A minibinder for a histidine triad protein: reading a charged surface

Some protein surfaces offer a binder a broad greasy pocket. This one offers a mixture. Acidic side chains line much of the site, a few basic ones sit among them, and aromatic and aliphatic residues fill the gaps between. A binder has to place opposite charges where they can pair, keep like charges apart, and still bury some hydrophobic surface. The target is a histidine triad protein from Gammaproteobacteria, one of a family named for a conserved histidine motif. Every structure and every binding effect described here is computed from models, and none has been measured in a laboratory.

Target sequence: MDGPVNFELHERLEADTYHIGDFPLCKVLLMNDQRFPWFILVPRKGQMTELYHLTEEDRVSYIQETSFLSQKIMDAFSGHKLNVATLGNVVPQLHIHHVVRYRDDAAWPGPVWGFGEAVPYTDEVLKERLSRLSLLKGELFTPTQFLKDLLEN

Starting design, an 89-residue minibinder: MSRAERALERAAETLRRAHEISPEEAERRFEEILEDLDGLITVRERLHAYYEVKAAGPEAIPRLIRRLRRIYEVRESPDPEVRRRQTWI

Predicted starting complex, target first:
Amino acid sequence: MDGPVNFELHERLEADTYHIGDFPLCKVLLMNDQRFPWFILVPRKGQMTELYHLTEEDRVSYIQETSFLSQKIMDAFSGHKLNVATLGNVVPQLHIHHVVRYRDDAAWPGPVWGFGEAVPYTDEVLKERLSRLSLLKGELFTPTQFLKDLLEN
Amino acid sequence: MSRAERALERAAETLRRAHEISPEEAERRFEEILEDLDGLITVRERLHAYYEVKAAGPEAIPRLIRRLRRIYEVRESPDPEVRRRQTWI
């Protein structure tokens, strides 16, 4: 089991996101920017800055988790494209962005990184957006208590 | 000094003394900080922080206080470049 003994989420990632659940390897975060359905996977392995640093076993787990998340969020949000990227120039801790894109979204056709200013979720938009993730249920995804309460209330 | 600045000052003091106070005292101080930030960050942001403490335990409190400081500092920064760079992660 990949525990948190040597893993701590970078303070920028923690501050700028909602933690909505976990896969066996990755922490699942929602970027606090209501302009885009924007999810981040963070493998819970200490001192990882690149995907190729992961062991072969962890890379297999990562591919399963990113594939599952990608399919579910594209379905839930009826996305036009999914942008998947790892950057790391400001936050070197390994994290992989998954951004659902629409031809009429705020940044189309450009990337979302560095575009404009983040718009924090209002309570209404956050609840509406995360309510679509009821389909994210699966034996591998464990929602946080925050997500459970948001969806049940 | 604004309510937010007072809350952040109390948060800084709690961080400096984190190893000197009991887990129960640390949690109580964290909840007081959340109350002081009422109206300054969203209800969902406060609730999220609260659940993260309950899940991770009081050892997470210093990290979560730094999170609240960052939310406030970026959102209230007079420099639009600071606010724009928030998405540079």

In the starting model, three stretches of the binder meet the target. Helix 3 brings R44, E45, H48, Y51 and E52 to the target's Y18, H19, D123, F146 and D149. Helix 4 runs arginines, including R63, R67 and R70, along the target's E8, E11, E14 and D16. Helix 5 and the tail after it, from R83 to I89, reach the target's E117, G114, V91 and H97. The starting design is the first incumbent, and each edit below is made on the incumbent of the moment.

The first edit is R44Q, on helix 3. Predicted affinity falls, so R44 stays. In the incumbent, R44 packs against the target's Y18, D123, L126 and L150, with K127 close by. Glutamine has no confidently modelled placement. The likely cost is the positive charge beside D123, even though losing it also removes a like charge near K127.

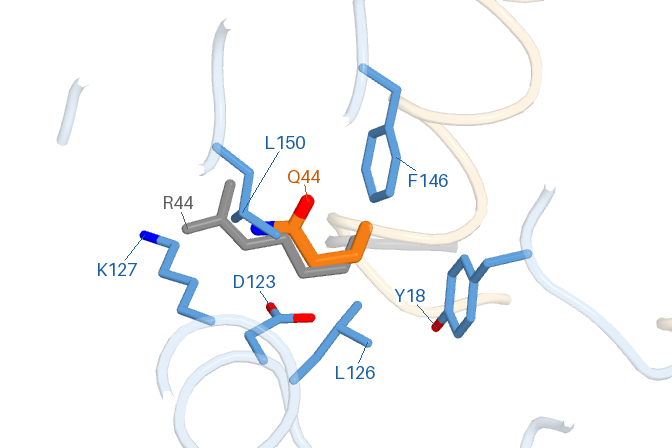
Close-up of R44Q, with the old side chain gray, the new one orange, and target residues Y18, D123, L126, K127, F146 and L150 blue. Each close-up shows one of several predicted models, with close polar atoms joined by dashes; only those that persist from model to model count as bonds in the text.

Next comes H48Q, one turn further along helix 3. Predicted binding is weaker, and H48 is kept. The histidine packs on the target's Y18, H19 and F146, and its side chain hydrogen-bonds to the backbone of H19. Glutamine is polar too, so the loss may lie in the missing aromatic ring, though the new pose is too uncertain to check.

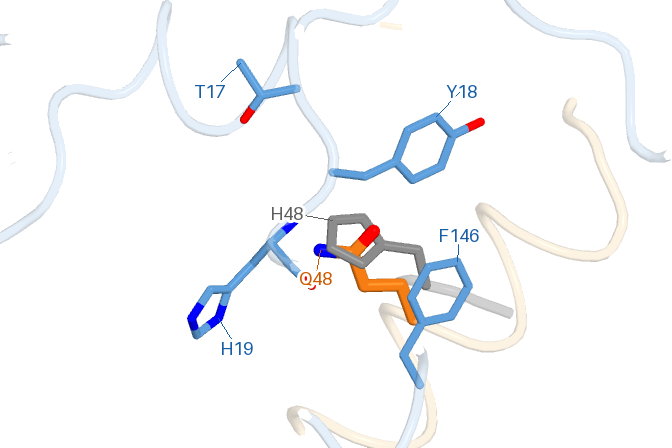
Close-up of H48Q with target residues T17, Y18, H19 and F146.

The following design carries Q86E, on helix 5. Computed binding goes down sharply, and the incumbent stands. Q86 hydrogen-bonds to the target's D16, and its backbone makes another hydrogen bond to R12. Glutamate probably suffers from placing a negative charge near D16, which is itself acidic. The model does not settle on a pose for it.

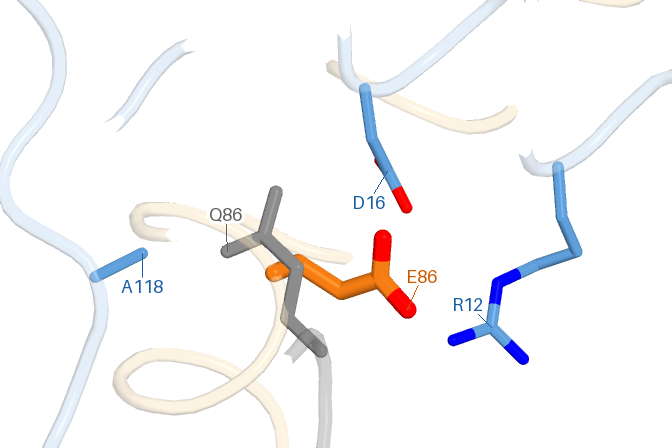
Q86E laid onto the earlier design's pose, near target residues R12, D16 and A118.

R63M changes a helix 4 arginine. Predicted affinity decreases, and R63 remains. The arginine packs on the target's E8 and E14 and forms a salt bridge with E14. Methionine can fill space but cannot pair with an acid, which plausibly accounts for the drop. Its own contacts cannot be read with confidence.

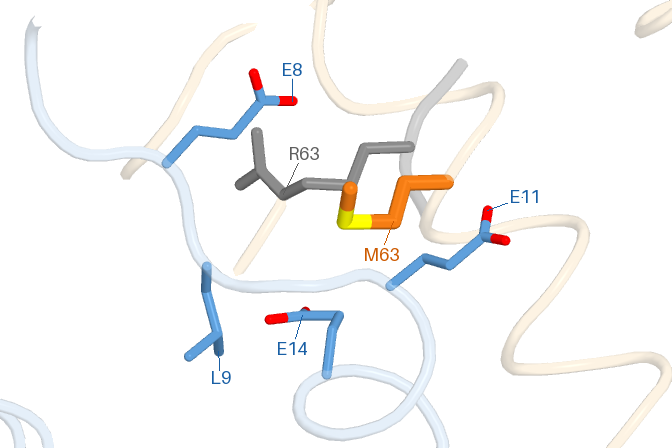
Close-up of R63M with target residues E8, L9, E11 and E14.

I89D falls on the last residue of the binder. Predicted binding is far weaker, so the isoleucine stays. I89 packs on the target's R12, M31 and V91, while its backbone hydrogen-bonds to H97. Aspartate is charged and shorter, a poor substitute beside M31 and V91, and that is the likeliest reason. Its placement is unclear.

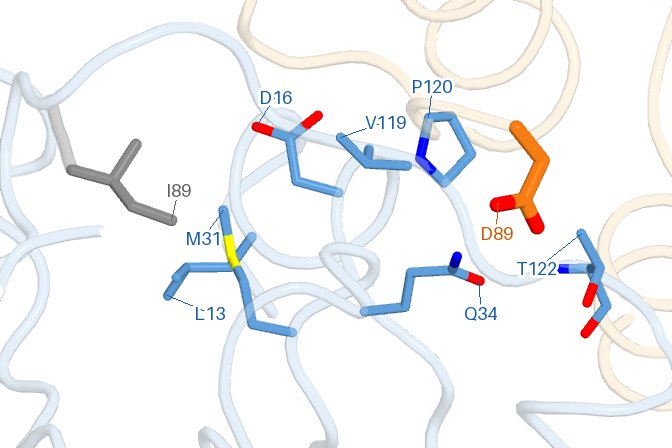
I89D laid onto the earlier design's pose, near target residues L13, D16, M31, Q34, V119, P120 and T122.

One position earlier in the same tail is W88L. Predicted affinity rises, and L88 is carried forward in a new incumbent. The tryptophan makes only slight contact with the target's V90 and G114, whereas the leucine packs on W113 and G114. The binder's R84 also gains a side-chain hydrogen bond to the backbone of G114. A smaller hydrophobic side chain may simply settle better here.

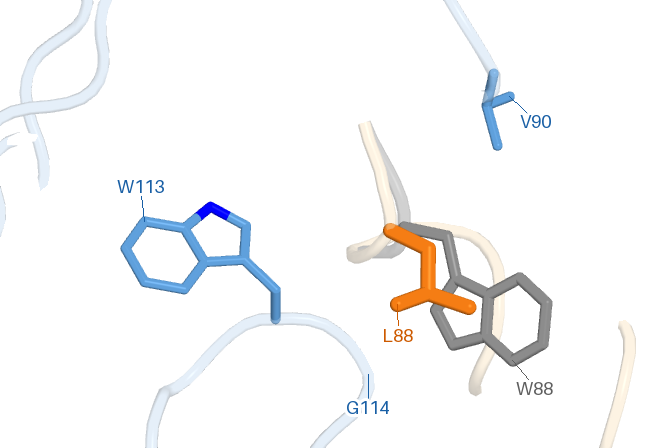
Close-up of W88L with target residues V90, W113 and G114.

V43P changes a helix 3 residue that has no steady contact with the target. Computed binding goes down by a wide margin, and V43 is retained. With no contact to lose, the explanation probably lies within the binder: proline lacks the backbone hydrogen that helices use for their internal bonding, so it may disturb the helix carrying R44 and H48. The model is unsure of the resulting pose.

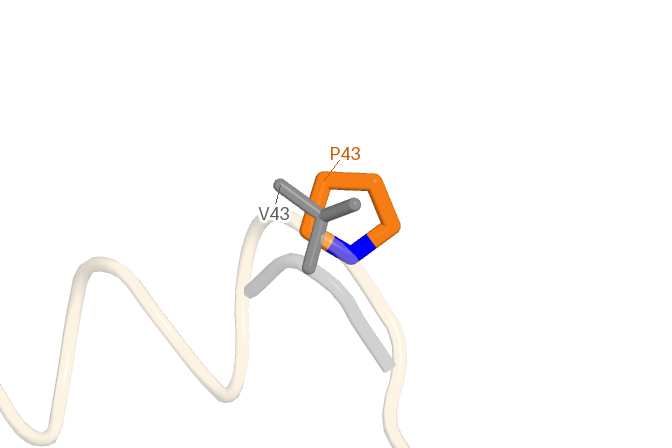
Close-up of V43P, where no target residue is close enough to be drawn.

L88G returns to the tail, replacing the newly adopted leucine. Predicted affinity is lower, and L88 stays. Leucine covers the target's W113 and G114; glycine has no side chain with which to do so, which is the simplest reading of the loss. No reliable pose is available for comparison.

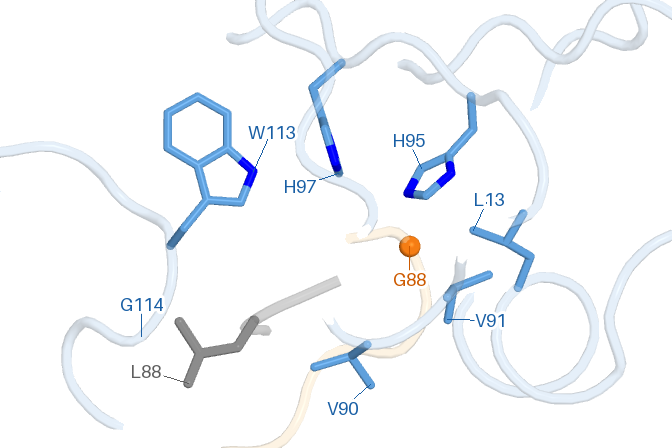
L88G laid onto the earlier design's pose, near target residues L13, V90, V91, H95, H97, W113 and G114.

R83I swaps an arginine near the start of helix 5's contact surface. Predicted binding is weaker, and the incumbent keeps R83. That arginine packs on the target's E117 and forms a salt bridge with it. Isoleucine brings no charge to pair with the glutamate, the probable source of the drop, although its position is not modelled confidently.

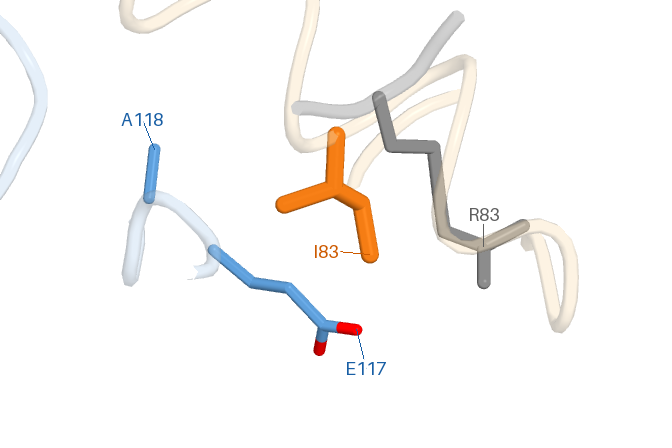
Close-up of R83I with target residues E117 and A118.

Q86R puts a positive charge where the glutamate was tried. Predicted affinity falls here too, and Q86 remains. In the incumbent, glutamine packs on the target's D16 and hydrogen-bonds to it. Arginine might be expected to suit an acid, so attraction to D16 is evidently not enough; its bulk, or the target's R12 nearby, may count against it. The uncertain pose cannot decide between them.

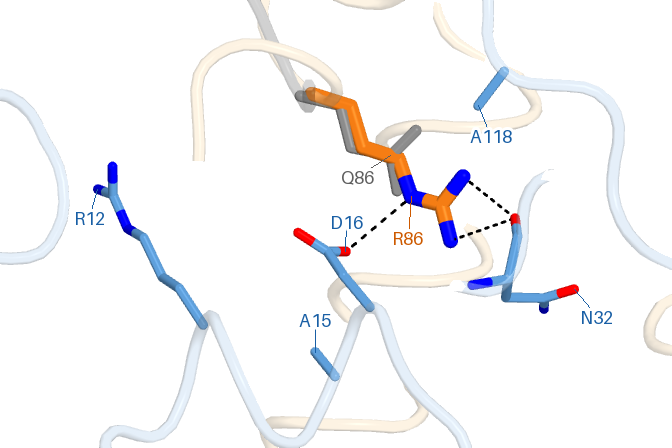
Close-up of Q86R with target residues R12, A15, D16, N32 and A118.

Q86D tests the shorter acid at the same position. Computed binding drops heavily, and Q86 is kept again. The same hydrogen bond and packing with D16 are at stake. As with glutamate, a negative charge facing D16 is the likely problem, and again no clear placement emerges.

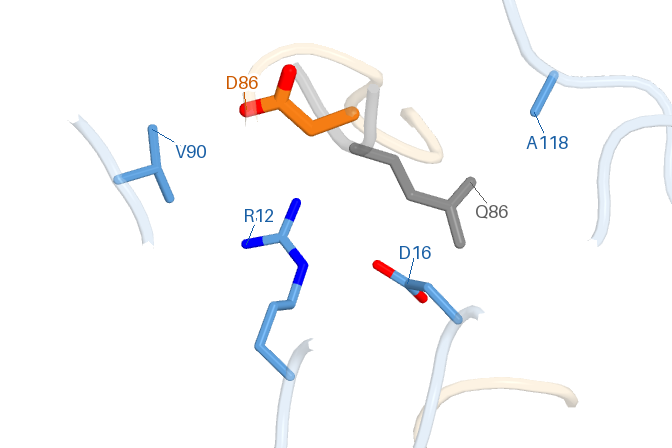
Close-up of Q86D with target residues R12, D16, V90 and A118.

H48Q comes up again, this time on the incumbent carrying L88. Predicted affinity falls much further than it did on the starting design, and H48 stays. The contacts at risk are the same: Y18, H19 and F146 on the target, plus the hydrogen bond to H19's backbone. Loss of the aromatic ring remains a reasonable inference, but nothing in the contacts explains the larger drop.

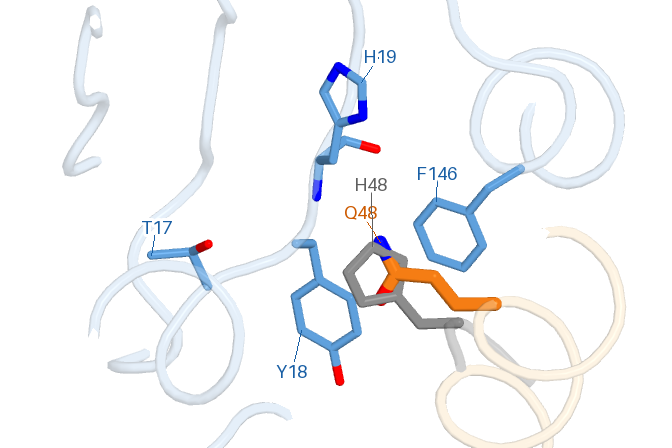
Close-up of H48Q on the later incumbent, with target residues T17, Y18, H19 and F146.

L64Q moves to helix 4. Predicted binding is far stronger, and Q64 joins L88 in the new incumbent. Leucine only grazes the target's E14, while glutamine hydrogen-bonds to it, a better match for a charged partner. Helix 3 shifts its contacts as well: T42 and V43 gain hydrogen bonds to D123, while R44 loses its salt bridge there and E45 its hydrogen bond to N32. The new bond to E14 may therefore be only part of the gain.

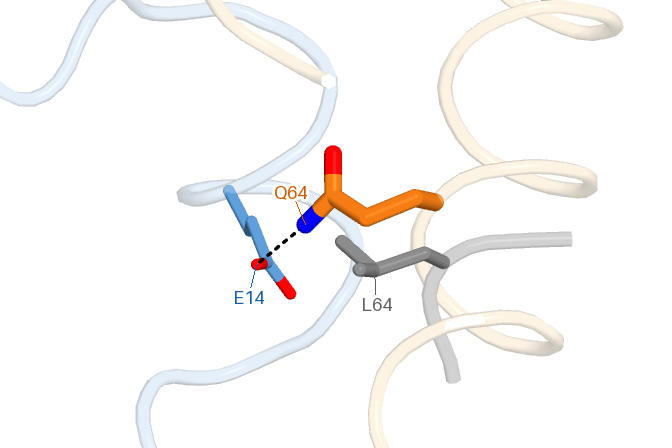
Close-up of L64Q with target residue E14.

R70E reverses a charge on helix 4. Predicted affinity decreases greatly, and R70 is kept. The arginine packs on the target's R12 and A15 and forms a salt bridge with D16. Glutamate still touches A15 but now sits near D16 with the same charge, so repulsion in place of attraction is the likely cause. Some helix 3 contacts disappear too, including R44's hydrogen bond to the backbone of D123.

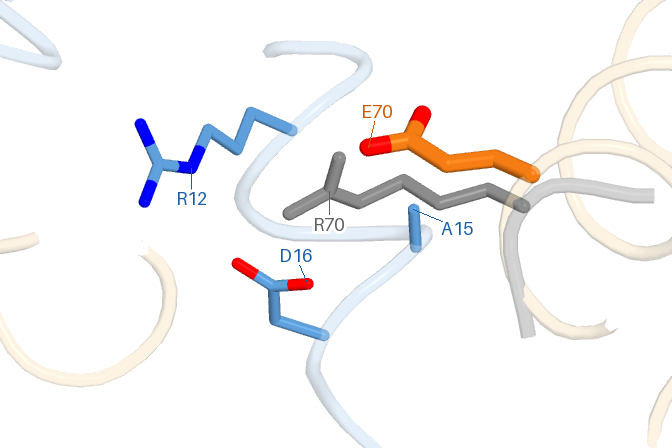
Close-up of R70E with target residues R12, A15 and D16.

R46L alters a helix 3 residue with no steady target contact. Predicted affinity is higher, and L46 is carried forward with Q64 and L88. Leucine makes no steady contact either, so any benefit must be indirect. R44 regains its salt bridge with D123 and its packing on Y18, and E45 regains its hydrogen bond to N32, while T42 and V43 lose their bonds to D123. Why this edit prompts the exchange is not clear from the contacts.

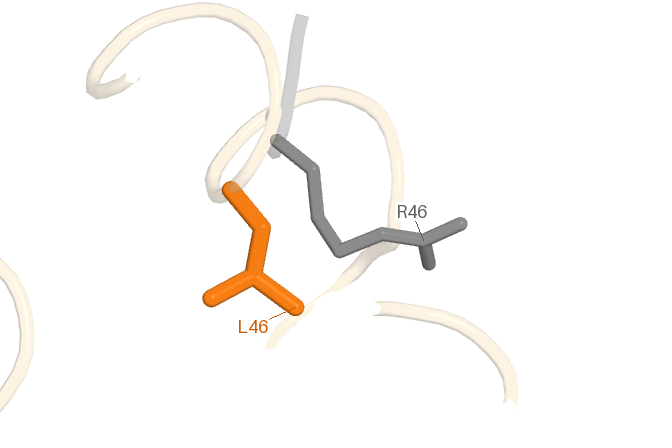
Close-up of R46L, where no target residue is close enough to be drawn.

Y51F removes a single hydroxyl from helix 3. Predicted binding is essentially unchanged, and the incumbent keeps Y51. Both rings pack on the target's Q145, F146 and D149, but only tyrosine hydrogen-bonds to D149. The preserved aromatic packing may matter more than that bond, though new backbone hydrogen bonds from R85 and Q86 to R12 could also offset its loss.

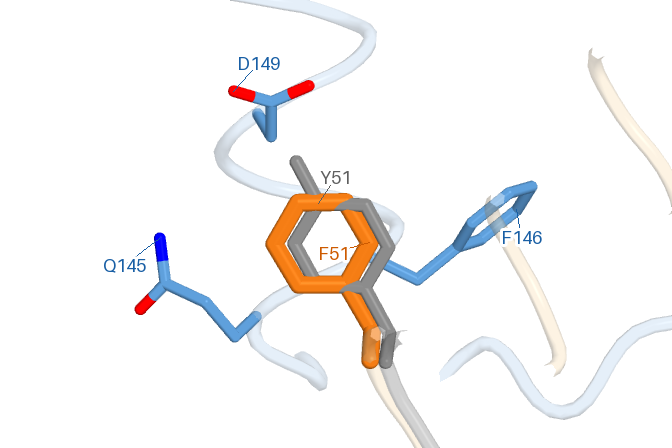
Close-up of Y51F with target residues Q145, F146 and D149.

The best design overall is therefore the starting sequence with R46L, L64Q and W88L, and its predicted affinity is far higher than the start's.

Final design: MSRAERALERAAETLRRAHEISPEEAERRFEEILEDLDGLITVRELLHAYYEVKAAGPEAIPRQIRRLRRIYEVRESPDPEVRRRQTLI

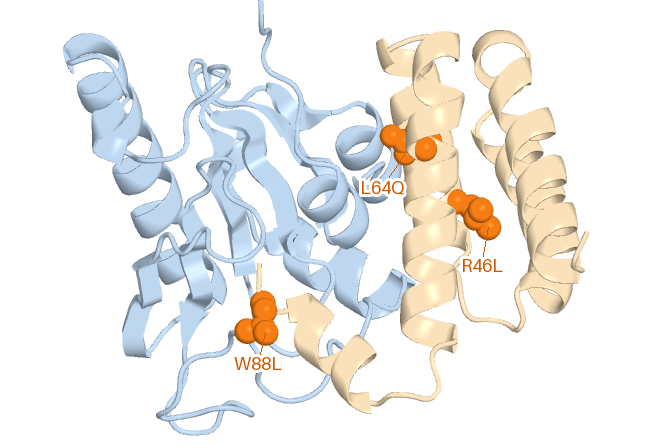
The whole final complex, with the target pale blue, the binder pale orange, and the side chains that differ from the start shown as orange spheres.

What does this target want from a binder? The predictions favor arginines facing its acids: R44 by D123, R63 by E8, E11 and E14, and R83 by E117. Neutral replacements at these three positions all weaken predicted binding. R70 also belongs on helix 4, where an acid is strongly disfavored near D16.

Charge is not the whole story. Position 86 favors a neutral glutamine by D16 over either acid or arginine. Position 64 favors a polar side chain that can reach E14, with the caution that other contacts moved in the same design. Position 48 favors histidine over glutamine against Y18 and F146, and position 51 favors an aromatic ring, with or without the hydroxyl.

At the tail, the predictions favor medium-sized hydrophobic residues: leucine at 88, ahead of both tryptophan and glycine, and isoleucine at 89, with aspartate strongly disfavored. Away from direct contact, leucine is preferred to arginine at 46 for reasons that remain open, and proline at 43 is best avoided, since the helix beneath the contacts seems to matter as much as the contacts themselves.